# Antibody substitutions at the surface of CyaY

The starting design is an antibody Fv set against the strands, a loop and a helix of CyaY, an iron-sulfur cluster assembly protein from an Oceanospirillaceae bacterium.

Target: MNEAQYHAQLDELMVELEEILDEAETDLDFVTSGGLMTITCESGVQLIVSRQAPLLQLWLASPAGGMRFVFDNEASVWQQDDEQAASFGAVIGQILAQFAGEELDCMSLDAID

Starting design: VH: QVQLVQSGAEVKKPGSSVKVSCKASGGSIRNYSLSWVRQAPGQGLEWMGWIIPIFGLINYAQKFQGRVIITADESSNTAYMELNSLKSEDTAVYYCAKLGYDIADDNKPFSYEYSAIWGQGTMVTVSS VL: DIVLTQTPLSLPVSLGDQASISCRSSQSLVLLFGNTLLHWYLQKPGQSPKLLIYKASNRASGVPDRFSGSGSGTDFTLKISRVEAEDLGVYFCSQDLLLTPITFGAGTKLELK

The two are predicted to dock like this:
Amino acid sequence: MNEAQYHAQLDELMVELEEILDEAETDLDFVTSGGLMTITCESGVQLIVSRQAPLLQLWLASPAGGMRFVFDNEASVWQQDDEQAASFGAVIGQILAQFAGEELDCMSLDAID
Amino acid sequence: QVQLVQSGAEVKKPGSSVKVSCKASGGSIRNYSLSWVRQAPGQGLEWMGWIIPIFGLINYAQKFQGRVIITADESSNTAYMELNSLKSEDTAVYYCAKLGYDIADDNKPFSYEYSAIWGQGTMVTVSS
Amino acid sequence: DIVLTQTPLSLPVSLGDQASISCRSSQSLVLLFGNTLLHWYLQKPGQSPKLLIYKASNRASGVPDRFSGSGSGTDFTLKISRVEAEDLGVYFCSQDLLLTPITFGAGTKLELK
Repeated sequence: MNEAQYHAQLDELMVELEEILDEAETDLDFVTSGGLMTITCESGVQLIVSRQAPLLQLWLASPAGGMRFVFDNEASVWQQDDEQAASFGAVIGQILAQFAGEELDCMSLDAID
Repeated sequence: QVQLVQSGAEVKKPGSSVKVSCKASGGSIRNYSLSWVRQAPGQGLEWMGWIIPIFGLINYAQKFQGRVIITADESSNTAYMELNSLKSEDTAVYYCAKLGYDIADDNKPFSYEYSAIWGQGTMVTVSS
Repeated sequence: DIVLTQTPLSLPVSLGDQASISCRSSQSLVLLFGNTLLHWYLQKPGQSPKLLIYKASNRASGVPDRFSGSGSGTDFTLKISRVEAEDLGVYFCSQDLLLTPITFGAGTKLELK
């Protein structure tokens, strides 16, 4: 994956994520600027989704800690760069459930072409 | 090895302001969650706020909202805390602290390793 | 904000005693992915706080094995198996969930009878 492909993949992922957040029943605000999306839950808890282009990585920060994802070309999914290999869609869905109190279907984030 | 070195002790009059500096070495403050914590004589620790420069985020404790300004200058690797409208109950030692996970390091991903690095503290005395 | 309640506030001991300090959180500190962001510090007079235990049960570098931490959810305990003179001072629990306000317990003064 080169940097142009990296940005194209993340552009599509970020659009899909924004659509999911816009359709949420709870009050979820988000602001995207400079490759960084800040999600603010109704409680005031913040989640950060960040591009890290030099590493070709996607980062997710929450009160649960920081997590990094790399693109798996065969599965066409962003997966954790560790033994668990959990998908970005699965992880952010769990984090939104815990910190926003809403079960959002984030599986479409794992199907970006 | 990360170190935090703070500016020297200050004596202030009520109604004035103080600005304490916290210079980091051995790492970049851009990548930290950097907190300010104070301790009045004989009292416990009181969190004032944090700054996370890489995310451009600042959070102030409600008690200090409107009186405290936390900033970071990445070019000098120095954070600042300014407390305005000083009162005698603001007499305390003021600490800067890098608390929690490293958010980023040059070409390194997030780390799950917890760390706590405290500055030496800055005594601020508010008396007439 | 997450409130941390320490008990006792003062703990008189003789050298060689076991000591046990409790910290109760107003909210569960068990997060996704096994992170429990409850920590213990010792502060001696005129010094900065010194980390003893991080993530409930992990000893910081250079901390003697007579210190142990345990607990999960909302109830946490720091134990000292045999108190030495250098252990006297004030013990604080803290939580520092990423992107949230940091809070401290009120402290427990460990002092000679």

Numbering runs sequentially along each chain. Heavy CDR-H2 and CDR-H3 lie on the target's strands around Ile48 and Trp59. Light CDR-L3 follows the target's Ser62–Gly65 loop, while CDR-L1 reaches its helix around Ile95.

All structures and outcomes come from comparing computed models, not from measurement. Each round alters the best design so far, called the template.

## Round 1

Q: What does heavy I103Y, in CDR-H3, do?

A: The variant ranks far worse. Heavy Ile103 only grazes target Trp59, and with tyrosine the model cannot place the antibody reliably. So light a contact does not explain the loss. The starting design remains the template.

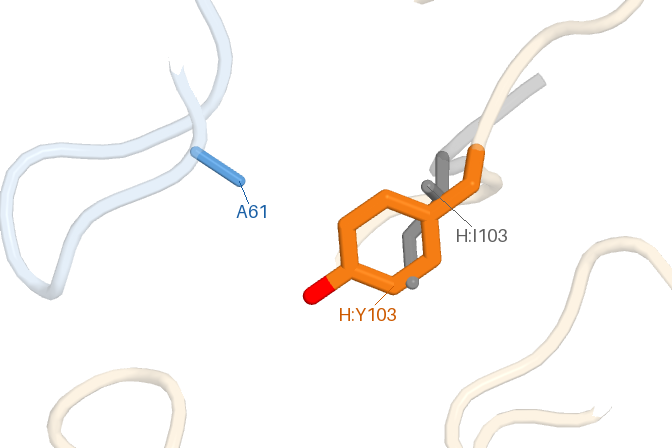
Heavy I103Y near target Ala61, with the old side chain gray, the new one orange and target residues blue. Dashes in these pictures mark polar contacts in a single prediction; only those that persist from model to model count as bonds in the text.

## Round 2

Q: How does light L31N, in CDR-L1, fare?

A: Predicted affinity decreases sharply. Light Leu31 rests against target Ala64 and Phe99, whereas asparagine leaves the pose uncertain. A polar amide probably suits this nonpolar patch poorly. The template stays.

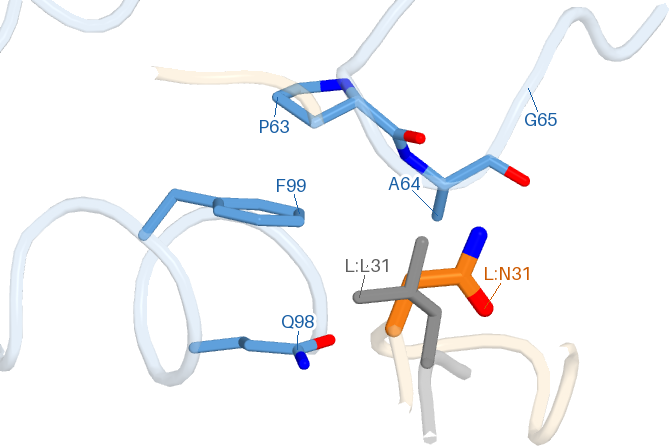
Light L31N laid onto the earlier pose, near target Ala64 and Phe99.

## Round 3

Q: What follows from heavy I103V with light L32K?

A: The modelled interface deteriorates greatly, and both are dropped. Light Leu32 lies along target Gln94, Ile95 and Gln98, with a backbone hydrogen bond to Gln98. Lysine brings charge there, while valine shortens the side chain near target Trp59. No dependable pose emerges, and either could be responsible.

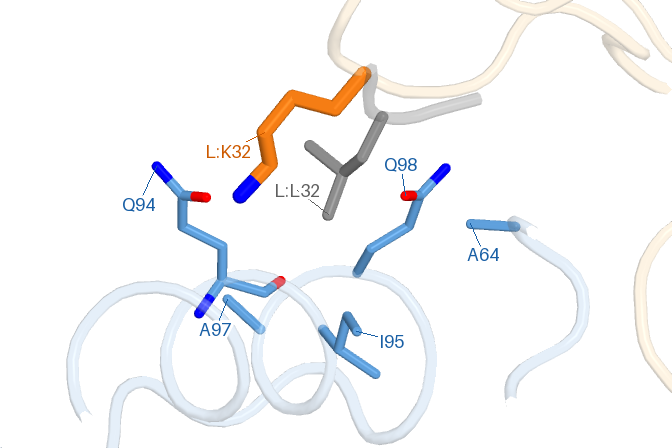
Light L32K laid onto the earlier pose, beside target Gln94, Ile95 and Gln98.

## Round 4

Q: What is the effect of heavy F110I, in CDR-H3?

A: It is predicted to impair binding severely and is discarded. Heavy Phe110 covers target Trp59 and Gly66; with isoleucine, placement becomes unreliable. A flat ring may fit this surface better than a branched side chain.

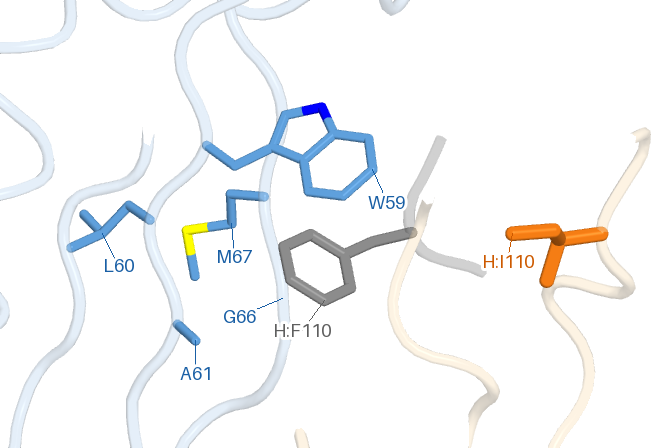
Heavy F110I laid onto the earlier pose, near target Trp59 and Gly66.

## Round 5

Q: How does light L99M, in CDR-L3, compare?

A: It ranks far below the template, which stays. Light Leu99 nestles against target Ile48, Ala61 and Ser62. Methionine is also hydrophobic but yields no trustworthy pose, suggesting that shape matters here.

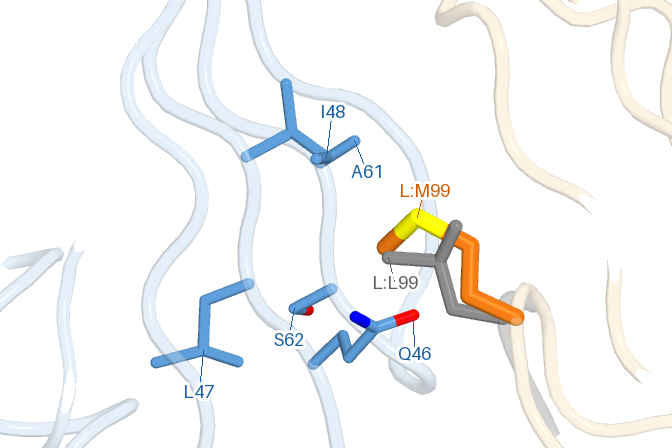
Light L99M beside target Ile48, Ala61 and Ser62.

## Round 6

Q: What happens with heavy A104Y and light L31W?

A: Predicted affinity decreases steeply, so neither is kept. Heavy Ala104 touches target Trp59, and light Leu31 meets target Ala64 and Phe99. With large rings at both positions, the pose is unresolved. Crowding is plausible but cannot be assigned to either.

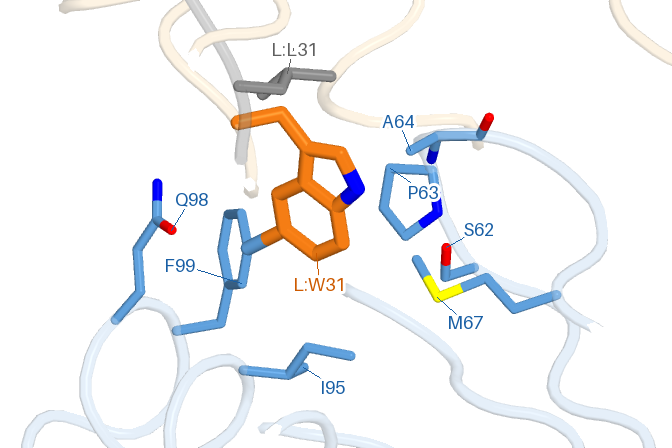
Light L31W near target Ala64, Ile95 and Phe99.

## Round 7

Q: Where does heavy I54D with light L97F rank?

A: Far worse, leaving the template unchanged. Heavy Ile54, in CDR-H2, has no consistent target contact, while light Leu97, in CDR-L3, leans on target Pro63. The variant has no secure placement, and the added charge and added bulk cannot be judged separately.

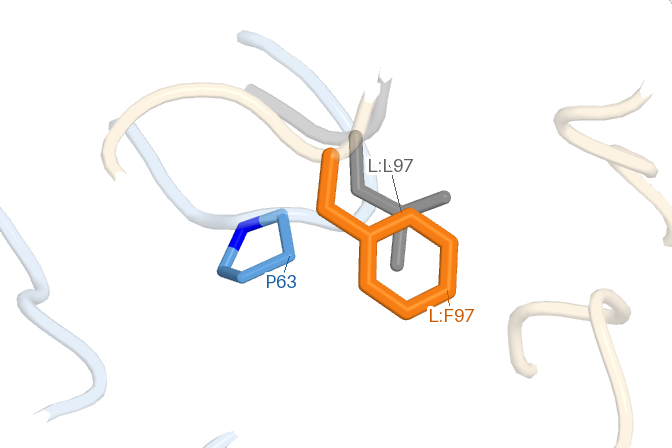
Light L97F laid onto the earlier pose, beside target Pro63.

## Round 8

Q: What comes of heavy F110T with light L99T?

A: The modelled interface deteriorates badly, and the pair is set aside. Small, polar threonines replace the side chains covering target Trp59 and Ile48, and the pose becomes doubtful. Lost hydrophobic contact at either site could account for this.

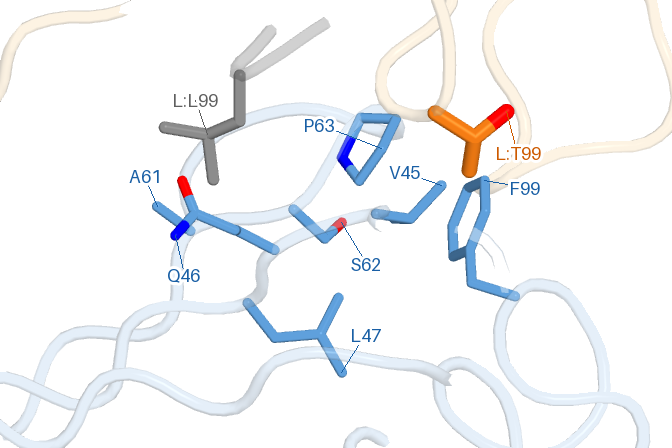
Light L99T laid onto the earlier pose, near target Ala61, Ser62 and Pro63.

## Round 9

Q: What does light L32Y do?

A: This substitution is predicted to impair binding greatly and is dropped. Leucine's fit against target Gln94, Ile95 and Gln98 gives way to an uncertain pose. Together with the lysine variant, this hints that the helix favors a compact, nonpolar partner.

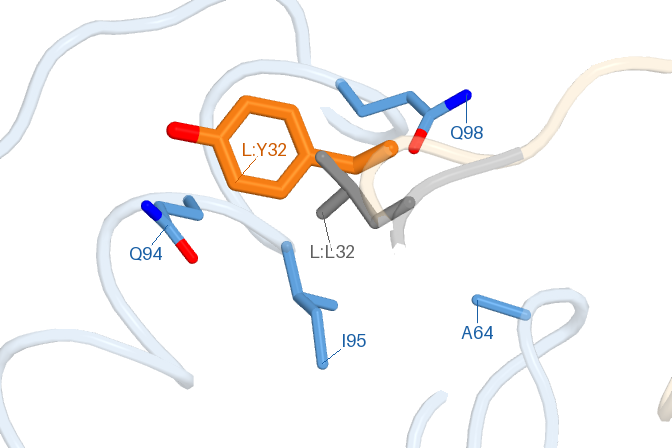
Light L32Y laid onto the earlier pose, beside target Gln94, Ile95 and Gln98.

## Round 10

Q: How do heavy A104Y and F110L fare together?

A: They rank far worse, and the template stands. Both original residues touch target Trp59. Adding a ring at one position while removing it from the other gives no reliable pose. Heavy A104Y has not appeared alone, so its share is unknown.

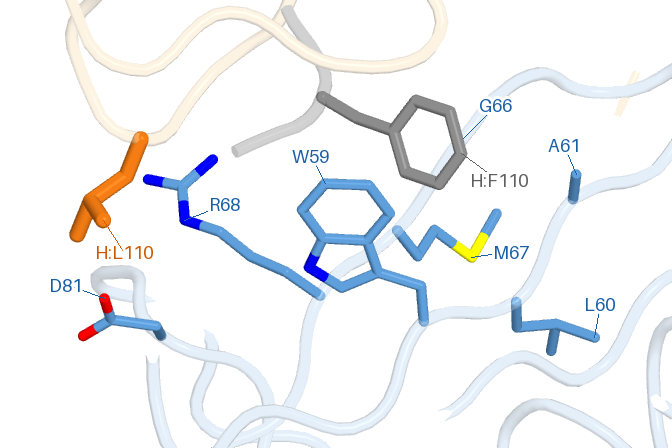
Heavy F110L laid onto the earlier pose, near target Trp59 and Gly66.

## Round 11

Q: What follows from heavy P109Q and Y112Q, both in CDR-H3?

A: Predicted affinity increases, and this becomes the template. Heavy Pro109 sat against target Arg68, which glutamine only brushes. Heavy position 112 makes no lasting target contact before or after. The contacts do not explain the gain, and neither substitution can be credited alone.

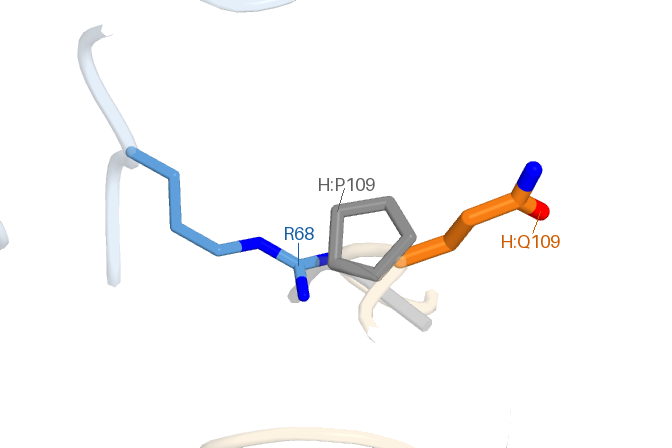
Heavy P109Q near target Arg68, with the old binder laid onto the new pose.

## Round 12

Q: What is the effect of heavy L57K, in CDR-H2?

A: The modelled interface improves, and lysine joins the template. Heavy Leu57 touched target Ile48. Lysine keeps that contact and also lies against target Thr38, forming a hydrogen bond with it. Its long hydrocarbon stem and charged tip seem suited to this border between nonpolar and polar surface.

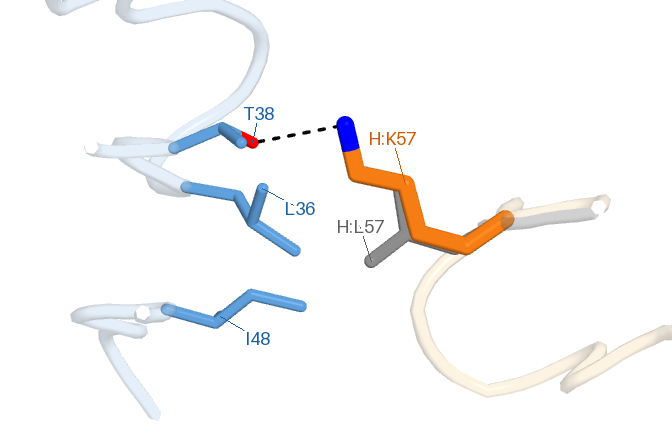
Heavy L57K near target Leu36, Thr38 and Ile48.

## Round 13

Q: How does light F33W, in CDR-L1, compare?

A: It ranks about level with the template, so phenylalanine stays. Light Phe33 contacts target Met67 and Ile95, and tryptophan adds target Ala64 and Val91. The site apparently has room for a larger ring without rewarding it.

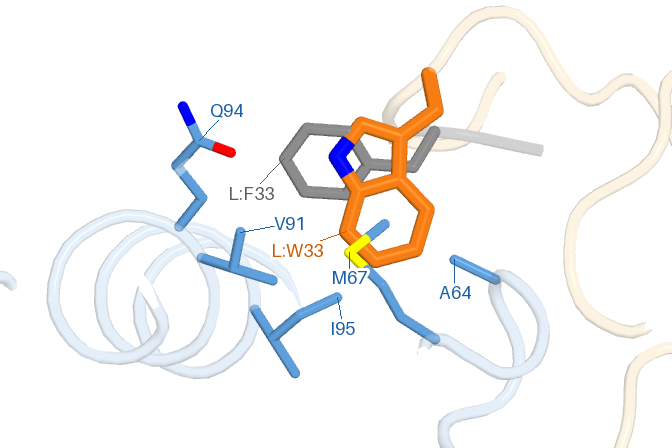
Light F33W among target Ala64, Met67, Val91 and Ile95.

## Round 14

Q: What happens with heavy F55L, in CDR-H2?

A: Predicted affinity decreases markedly, and the template is retained. Heavy Phe55 now spans target Leu36, Ile48, Trp59 and Ala61, whereas leucine reaches only Ile48. The backbone hydrogen bond between light Leu32 and target Gln98 also disappears. The broad ring probably helps seat the whole antibody.

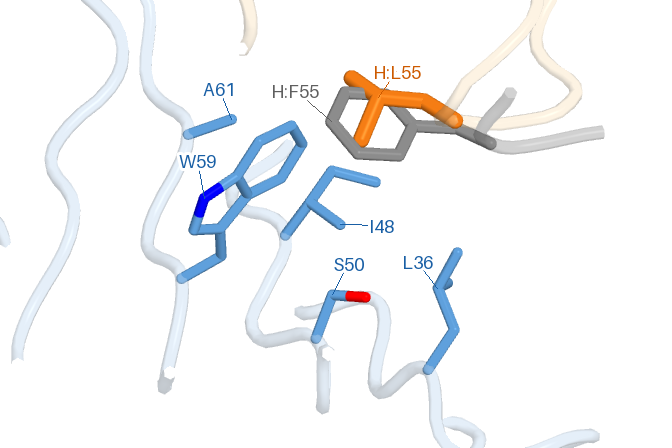
Heavy F55L near target Leu36, Ile48, Trp59 and Ala61.

## Round 15

Q: Where does light L99I rank?

A: Far worse, so it is discarded. Moving the branch closer to the backbone turns leucine's fit against target Ile48, Ala61 and Ser62 into an unreliable pose. Alongside the methionine and threonine variants, this suggests a need for leucine's particular shape.

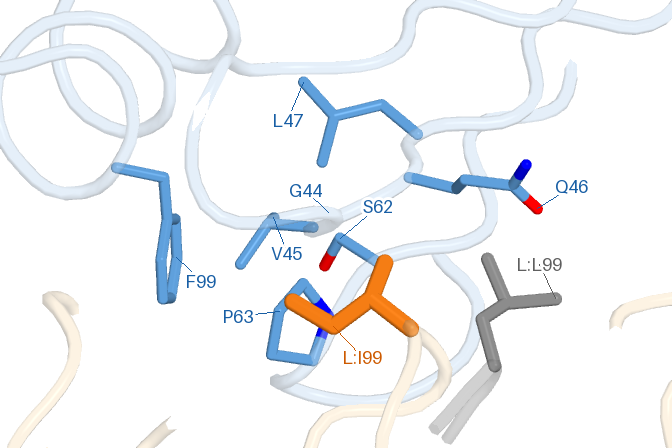
Light L99I near target Gln46, Leu47 and Ser62.

## Round 16

Q: What does heavy Y101D, in CDR-H3, do?

A: It is predicted to improve binding and is carried forward. Neither tyrosine nor aspartate holds a target contact. Elsewhere, heavy Phe55 gains target Ser50 and heavy Ile103 settles against target Trp59, while heavy Phe110 leaves target Gly66. The effect is probably indirect, perhaps through the shape of CDR-H3.

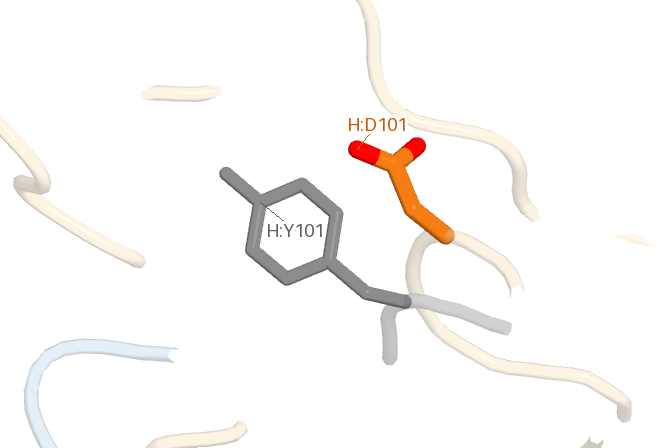
Heavy Y101D, with no target residue close enough to be drawn.

## What this target wants from a binder

The best design carries heavy L57K, Y101D, P109Q and Y112Q. It ranks far better than the start, and its interface is predicted with confidence.

Final design: VH: QVQLVQSGAEVKKPGSSVKVSCKASGGSIRNYSLSWVRQAPGQGLEWMGWIIPIFGKINYAQKFQGRVIITADESSNTAYMELNSLKSEDTAVYYCAKLGDDIADDNKQFSQEYSAIWGQGTMVTVSS VL: DIVLTQTPLSLPVSLGDQASISCRSSQSLVLLFGNTLLHWYLQKPGQSPKLLIYKASNRASGVPDRFSGSGSGTDFTLKISRVEAEDLGVYFCSQDLLLTPITFGAGTKLELK

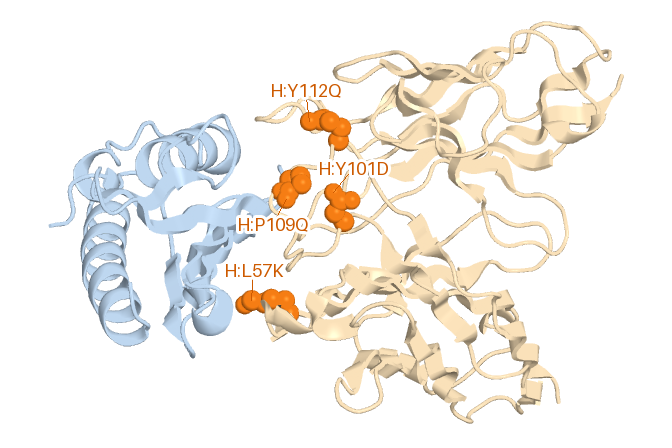
The final complex, with the target pale blue, the binder pale orange and side chains that differ from the start as orange spheres.

On the target's strands, the predictions favor an aromatic ring at heavy 55 and a long hydrogen-bonding side chain, lysine, at heavy 57 beside target Thr38. Heavy Ile54, Ile103 and Ala104 supply nonpolar contact with target Trp59. Heavy Phe110 is not among the final contacts, yet every earlier variant replacing it ranked far worse.

Along the target's loop and helix, the predictions favor leucines at light 31, 32 and 99 and an aromatic ring at light 33. Light Leu97, Leu98 and Thr100 surround target Pro63. Hydrogen bonds link light Asn35 to the backbone of target Ala64, and the backbones of light Val30 and Leu32 to target Gln98.

The models argue against replacing light Leu31, Leu32 or Leu99, even with similar residues at position 99, and against shrinking heavy Phe55 or putting tyrosine at heavy 103. The predicted gains came from polar or charged residues at the rim of the interface or away from direct contact, with the hydrophobic core left intact.